The target was the HTH-type transcriptional repressor NsrR.

Target sequence: MYLNRSTDISLRILMLGATRDDLLTIDELAESLVVPRHHLAKVVQRLQHLGLLETVRGRRGGVRLAATAQTASIGGIVRELEGGTEVVDCDGDPICPVSRGCLLRGALRRAQEAFYASLDPLTVGDLTAPPARQVLLSLGRR

Starting binder: MRKFLSPEELIEELDDLLNEVILAFIAGEPVSEESDRETEEVLEAAENYGPEDFSSEEEYREFMKLREELREMRKMVEEERAAQ

This is the structural model for those sequences.
Amino acid sequence: MYLNRSTDISLRILMLGATRDDLLTIDELAESLVVPRHHLAKVVQRLQHLGLLETVRGRRGGVRLAATAQTASIGGIVRELEGGTEVVDCDGDPICPVSRGCLLRGALRRAQEAFYASLDPLTVGDLTAPPARQVLLSLGRR
Amino acid sequence: MRKFLSPEELIEELDDLLNEVILAFIAGEPVSEESDRETEEVLEAAENYGPEDFSSEEEYREFMKLREELREMRKMVEEERAAQ
């Protein structure tokens, strides 16, 4: 089971932001995460709408972690960013012929929720503890 | 007569405009008319630059990256505007 690419990038942005007191420019984020700036635009927009980042306009603008985001639950964030995507596509095209009452679908939904629930006690701040903090501080410089 | 920015000025302008457009996109706000005009002008001018204009292969690659990203952002802004 893998997170969406944008969810992975989102978590990395939040961890970088948790190590900083000042603005991170879009350029700094792109360089640190090795991703194009235009890809970050949609990711950062969503994080702002969720109240996890604050943005400052202008040529010297950027982003920073919102005041309450340091203590935000990783499980809650991942659940929100993954948007209720199921492990299997039972309602897709073509529709799974046994989707109603499918025991496998129910079992996979419970496993998926257990995955998110295991992350619920972790916060953004917890993920920046040593030794990860040292790596994150080195990426956020420059 | 056509006036070209220096390679350094071109890279700086592309970088500044790209960040401004991205932050406007994030905020759900339009780019100023001045910035939109400058973006069109700098992208048009950028078509006249090649590898020989830059001091290194690395500098040329950065220019190409910035140009492409600014083009992508303009496309994203237009697509979002059309969807409203």

All structures and binding changes here came from computational modelling of predicted interfaces; none was measured.

## Candidate 1: A24D and I26H

With A24D and I26H in helix 1, the binder was predicted to bind more weakly than the start, which remained the working design. D24 gained a salt bridge to target R57. Binder I26 had rested against target A41, V44 and T55, with a backbone hydrogen bond to Q48, whereas histidine reached only T55. Losing that largely nonpolar packing may have outweighed the new charge pair.

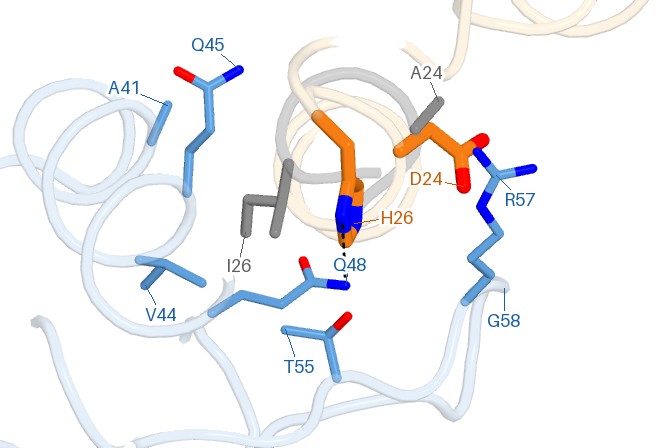
I26H and A24D near target A41, V44, T55 and R57, with old side chains gray, new ones orange and target residues blue. Dashes in these pictures mark polar contacts in a single prediction; some don't hold up in repeat predictions, and the text doesn't count them.

## Candidate 2: L17Y and E38D

L17Y in helix 1 and E38D in helix 2 weakened predicted binding and were dropped. Neither position touched the target steadily before or after. Binder E69 lost its packing against target R37 and its hydrogen bonds to H38, though the contacts did not show why.

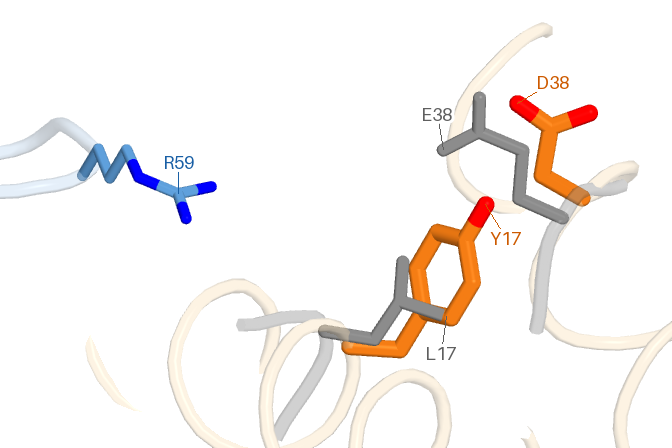
L17Y and E38D with target R59.

## Candidate 3: E69W and E72L

The helix 3 replacements E69W and E72L made binding far less likely, by the model, and the binder could not be placed reliably. E69 had lain against target P36 and R37 and hydrogen-bonded to R37 and H38, while E72 touched H38. Tryptophan cannot accept hydrogen bonds as glutamate does, a plausible cost, but the two replacements were not separated. Neither was kept.

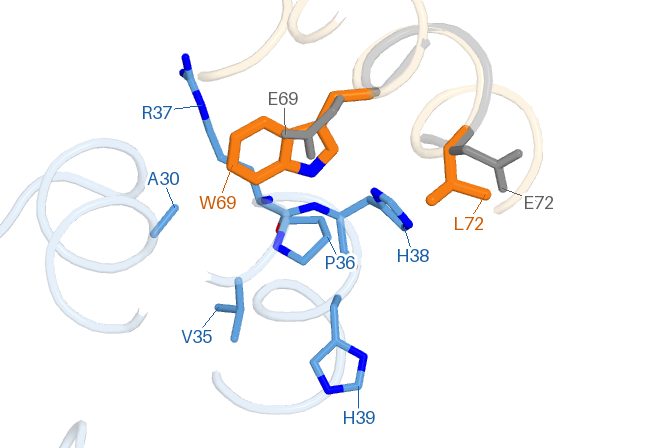
E69W and E72L, overlaid on the earlier pose, near target P36, R37 and H38.

## Candidate 4: I22V and I26V

Shortening two helix 1 side chains, through I22V and I26V, strengthened predicted binding, and this became the working design. V22 kept target I26 and A41 but let go of R37. V26 gave up target A41 and the backbone hydrogen bond to Q48, settling against V44, Q45, Q48 and T55.

Binder N19 gained packing and a hydrogen bond with target I26, and binder L17 reached target R59. In exchange, binder D16 lost its salt bridge to R59, and binder E69 its hydrogen bonds to target H38. Valine is one carbon smaller than isoleucine but still nonpolar, so the pair may have let the helix seat better.

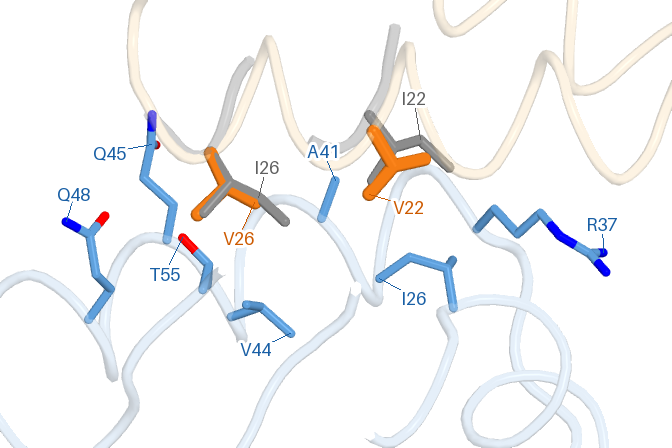
I22V and I26V among target I26, A41, V44, Q48 and T55.

## Candidate 5: R2L and F4D

R2L and F4D, in the binder's opening loop, left predicted binding about the same and were not kept. Neither position had a lasting contact with the target in either form.

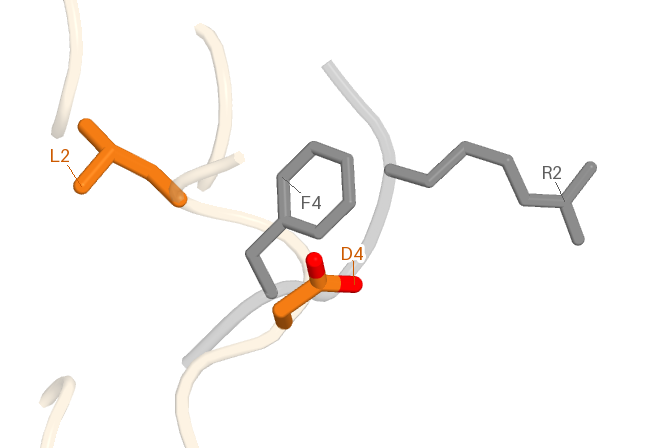
R2L and F4D, with the old binder overlaid on the new pose and no target residue close enough to draw.

## Candidate 6: T39S and E80D

T39S in helix 2 and E80D in helix 3 were predicted to stabilize the complex, and both entered the working design. Position 39 stayed off the interface, and shortening E80 removed only a glancing touch on target Q45. Binder E20 also lost a salt bridge to target R59, so the contacts left the gain unexplained.

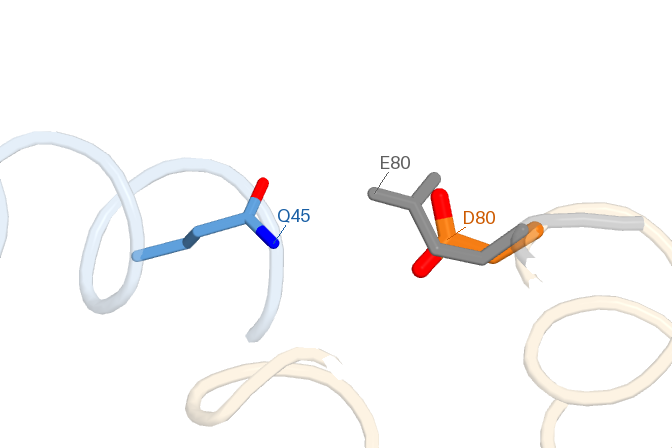
E80D with target Q45.

## Candidate 7: F25H and K65V

With F25H in helix 1 and K65V in helix 3, predicted binding was weaker, and the working design stood. F25 had covered target A41, K42 and Q45, with a backbone hydrogen bond to Q45; the smaller, more polar histidine only grazed A41 and Q45. K65V removed a positive charge near target R37, and binder V26 reached target A41, but these apparently did not compensate.

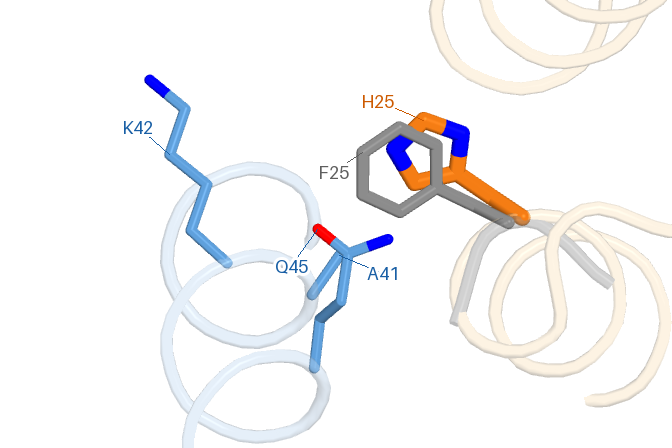
F25H beside target A41, K42 and Q45.

## Candidate 8: M1G and F4D

The binder carrying M1G and F4D was predicted to bind more tightly and became the working design. Neither loop position engaged the target steadily before or after, so the contacts offered no explanation. F4D had been neutral alongside R2L, but in a different background, and neither replacement was tested alone.

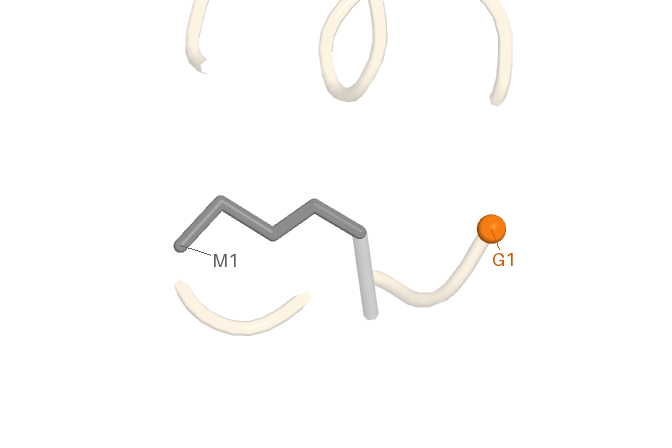
M1G, with the old binder overlaid on the new pose and no target residue close enough to draw.

## Candidate 9: E13D and E20H

E13D and E20H in helix 1 were predicted to destabilize the complex greatly and were discarded. E13 had formed a salt bridge with target R59, which the shorter aspartate did not keep. E20 had paired with target R57, hydrogen-bonded to the G58 backbone and lain along G58 and R59; histidine did none of this. Binder N19 also lost hydrogen bonds to target G58 and G61, suggesting a looser hold on this whole arginine-rich loop.

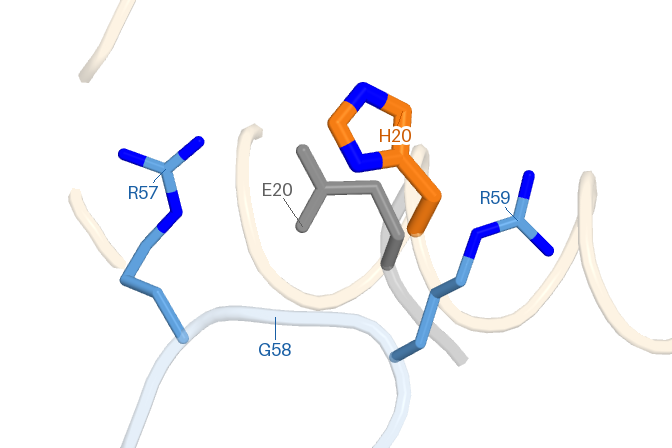
E20H beside target R57, G58 and R59.

## Candidate 10: D16Q and V22M

After D16Q and V22M in helix 1, predicted binding was much weaker, and neither was retained. Position 16 traded packing against target R59 for a hydrogen bond. M22 touched target R37 as well as I26 and A41, while binder N19 lost contacts with target I26 and G58, and binder E69 its hydrogen bond to the R37 backbone. The longer methionine may have crowded the site.

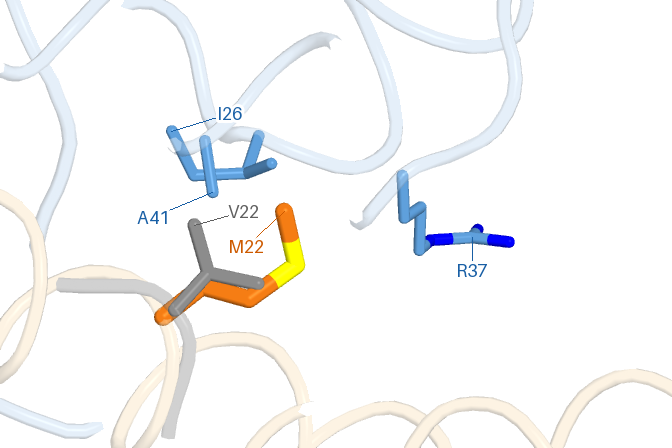
V22M among target I26, R37 and A41.

## Candidate 11: V22I and V26I

V22I and V26I restored the starting isoleucines and made binding much less likely, by the model, so the valines stayed. I22 regained target R37, and binder I26 regained target A41 and the backbone hydrogen bond to Q48. Extra contacts evidently did not mean a better fit: as in candidate 4, this surface seemed to suit the smaller pair.

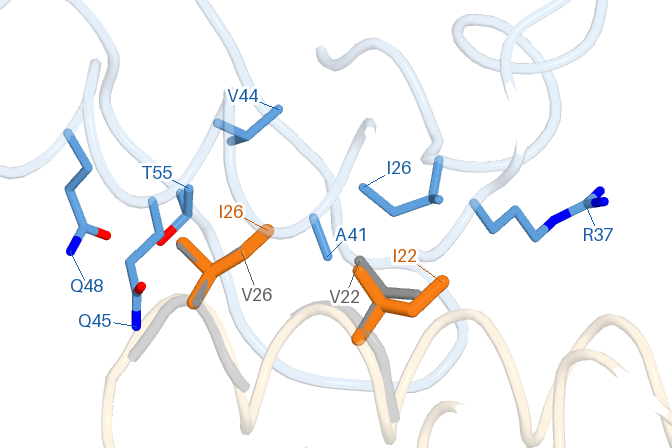
V26I and V22I among target I26, R37, A41, V44 and Q48.

## Candidate 12: N19W and E38W

N19W in helix 1 and E38W in helix 2 sharply weakened predicted binding and were rejected. No dependable arrangement of the complex emerged. N19 had hydrogen-bonded to the target backbone at I26, G58, R59 and G61, and E38 had formed a salt bridge with R59. Bulky, neutral tryptophans could probably reproduce neither the small amide's network nor the charge pair.

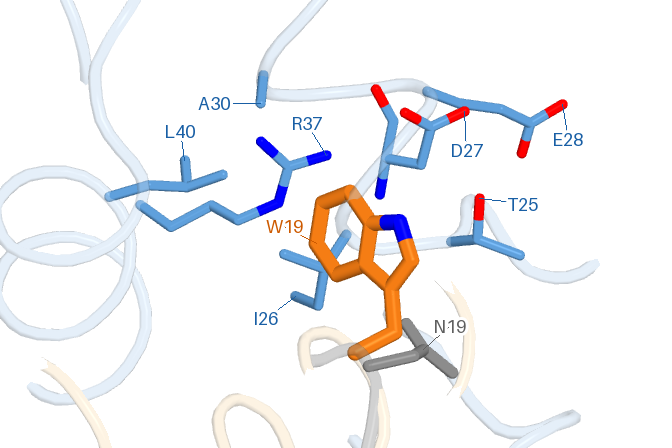
N19W, overlaid on the earlier pose, near target T25, I26, D27 and R37.

## Candidate 13: D16G and F25I

With D16G and F25I in helix 1, the binder was predicted to bind far more weakly and was set aside. Glycine only brushed target R59, and it also tends to loosen helices. I25 kept the backbone hydrogen bond to target Q45 but lost the ring's packing against A41, K42 and Q45. Binder V26 and M73 lost target Q48 and A41, respectively. As with histidine earlier, phenylalanine's broad nonpolar face seemed hard to replace.

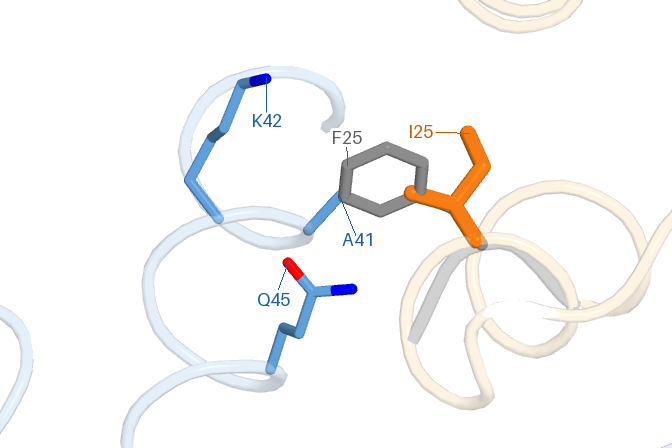
F25I beside target A41, K42 and Q45.

## Candidate 14: A24D and M76I

A24D in helix 1 and M76I in helix 3 were predicted to destabilize the complex severely and were not adopted. D24 again paired with target R57, but binder E20 lost its contacts with R57 and G58, perhaps because the two acids competed for one arginine. M76 had spanned target H38 and K42, whereas the shorter, branched isoleucine reached only H38.

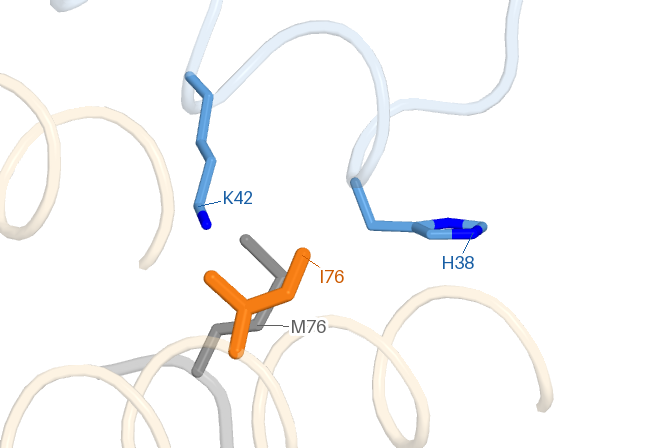
M76I beside target H38 and K42.

## Candidate 15: E38D and E72K

E38D in helix 2 and E72K in helix 3 made little difference to predicted binding, leaving the working design unchanged. Aspartate preserved the salt bridge to target R59. Lysine lost a hydrogen bond to target H38 but still lay against it, which suggested that the charge at binder position 72 was not critical.

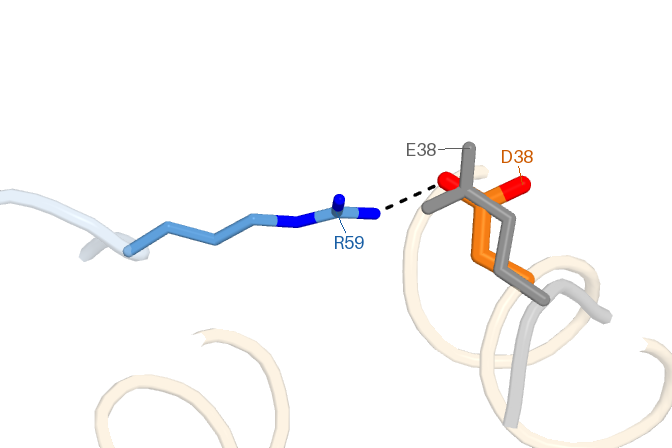
E38D with target R59.

## Candidate 16: L17W and V26T

The helix 1 pair L17W and V26T gave much weaker predicted binding and was dropped. Tryptophan touched target R59, as leucine had. T26 gained target A41 but lost Q48 and T55; threonine resembles valine in shape, but its hydroxyl may have suited this patch poorly. Binder N19, P30 and E38 also lost polar contacts with target G58, R57 and R59, respectively, and either replacement could have been responsible.

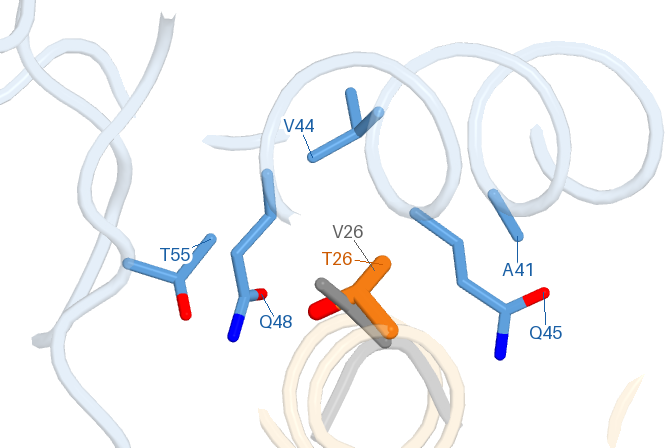
V26T among target A41, V44, Q45, Q48 and T55.

## Candidate 17: E13K and E69R

Two charge reversals, E13K in helix 1 and E69R in helix 3, left the binder far less likely to bind, by the model, and its placement uncertain. The glutamates had formed salt bridges with target R59 and R37, respectively, so positive side chains probably turned attraction into repulsion. Both glutamates stayed.

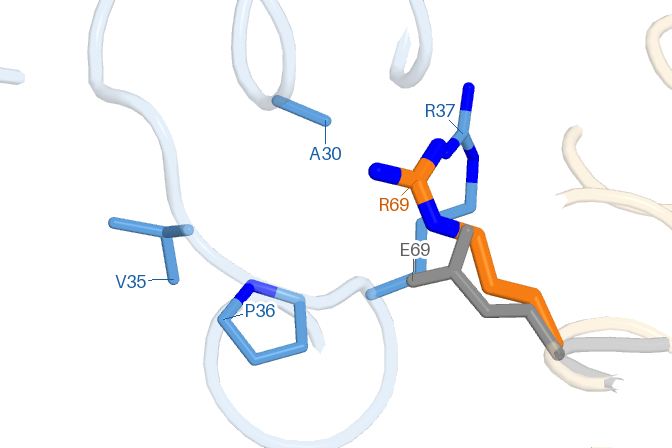
E69R, overlaid on the earlier pose, near target A30, V35, P36 and R37.

## Candidate 18: E20L and E69D

With E20L in helix 1 and E69D in helix 3, predicted binding was far weaker, and neither was carried forward. Leucine still lay along target G58 and R59 but lacked the salt bridge to R57 and the hydrogen bond to G58. D69 gained contacts with target P36 and H38 but lost the salt bridge to R37. Binder P30 also lost its backbone hydrogen bond to target R57. The remaining contacts apparently could not replace two charge pairs.

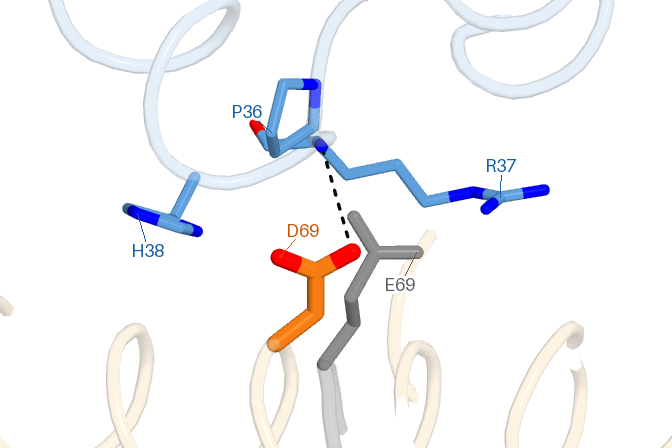
E69D beside target P36, R37 and H38.

## Candidate 19: L23V and E69L

L23V in helix 1 and E69L in helix 3 were predicted to destabilize the complex greatly and were discarded. The model could not settle on a reliable pose. L23 had nestled among target I26, R57, G61 and G62, a space valine may have been too short to fill. Leucine at position 69 could supply neither glutamate's salt bridge nor its hydrogen bond to target R37.

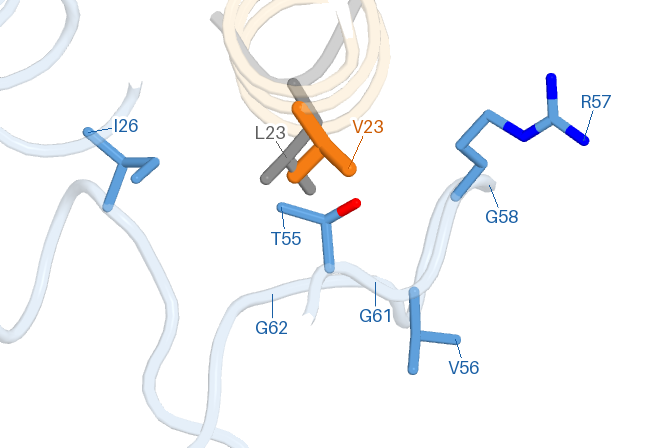
L23V near target I26, R57, G61 and G62.

## The final design

Candidate 8 was the best overall and was predicted to bind far more tightly than the start, with a confidently modelled interface. It carried M1G, F4D, I22V, I26V, T39S and E80D.

Final binder: GRKDLSPEELIEELDDLLNEVVLAFVAGEPVSEESDRESEEVLEAAENYGPEDFSSEEEYREFMKLREELREMRKMVEEDRAAQ

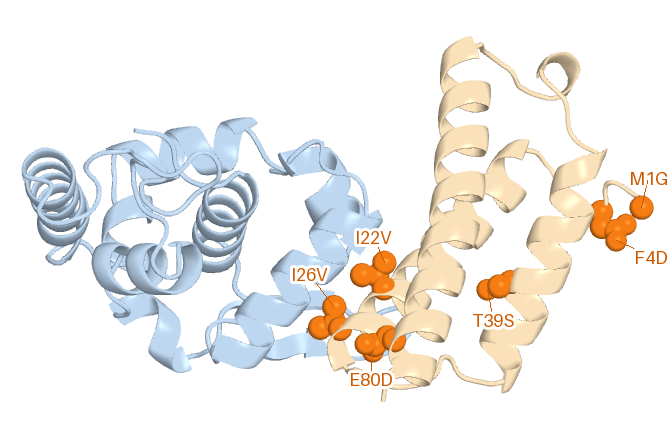
The final complex, with the target pale blue, the binder pale orange and side chains that differ from the start as orange spheres.

## What the predictions favored

Replacements came in pairs, so preferences at single positions remained inferences. On binder helix 1, the predictions favored closely sized nonpolar side chains: valine at 22 against target I26 and A41, valine at 26 against target V44 and T55, leucine at 23 beside target G61 and G62, and phenylalanine at 25 across target A41, K42 and Q45. On helix 3, binder M73 and M76 extended the packing to target H38.

Around that core, they favored a small amide at binder position 19 to hydrogen-bond with the target backbone, and acids long enough to reach the target's arginines: E13 for R59, E20 for R57 and E69 for R37. In the final design, binder position 38 appeared to accept either acid.

The changes to avoid, by the model, were larger side chains at binder positions 19, 22 and 26, polar ones at 25 and 26, shorter branched ones at 23, 25 and 76, an added acid at 24, and any shortening, neutralizing or charge reversal of those three glutamates.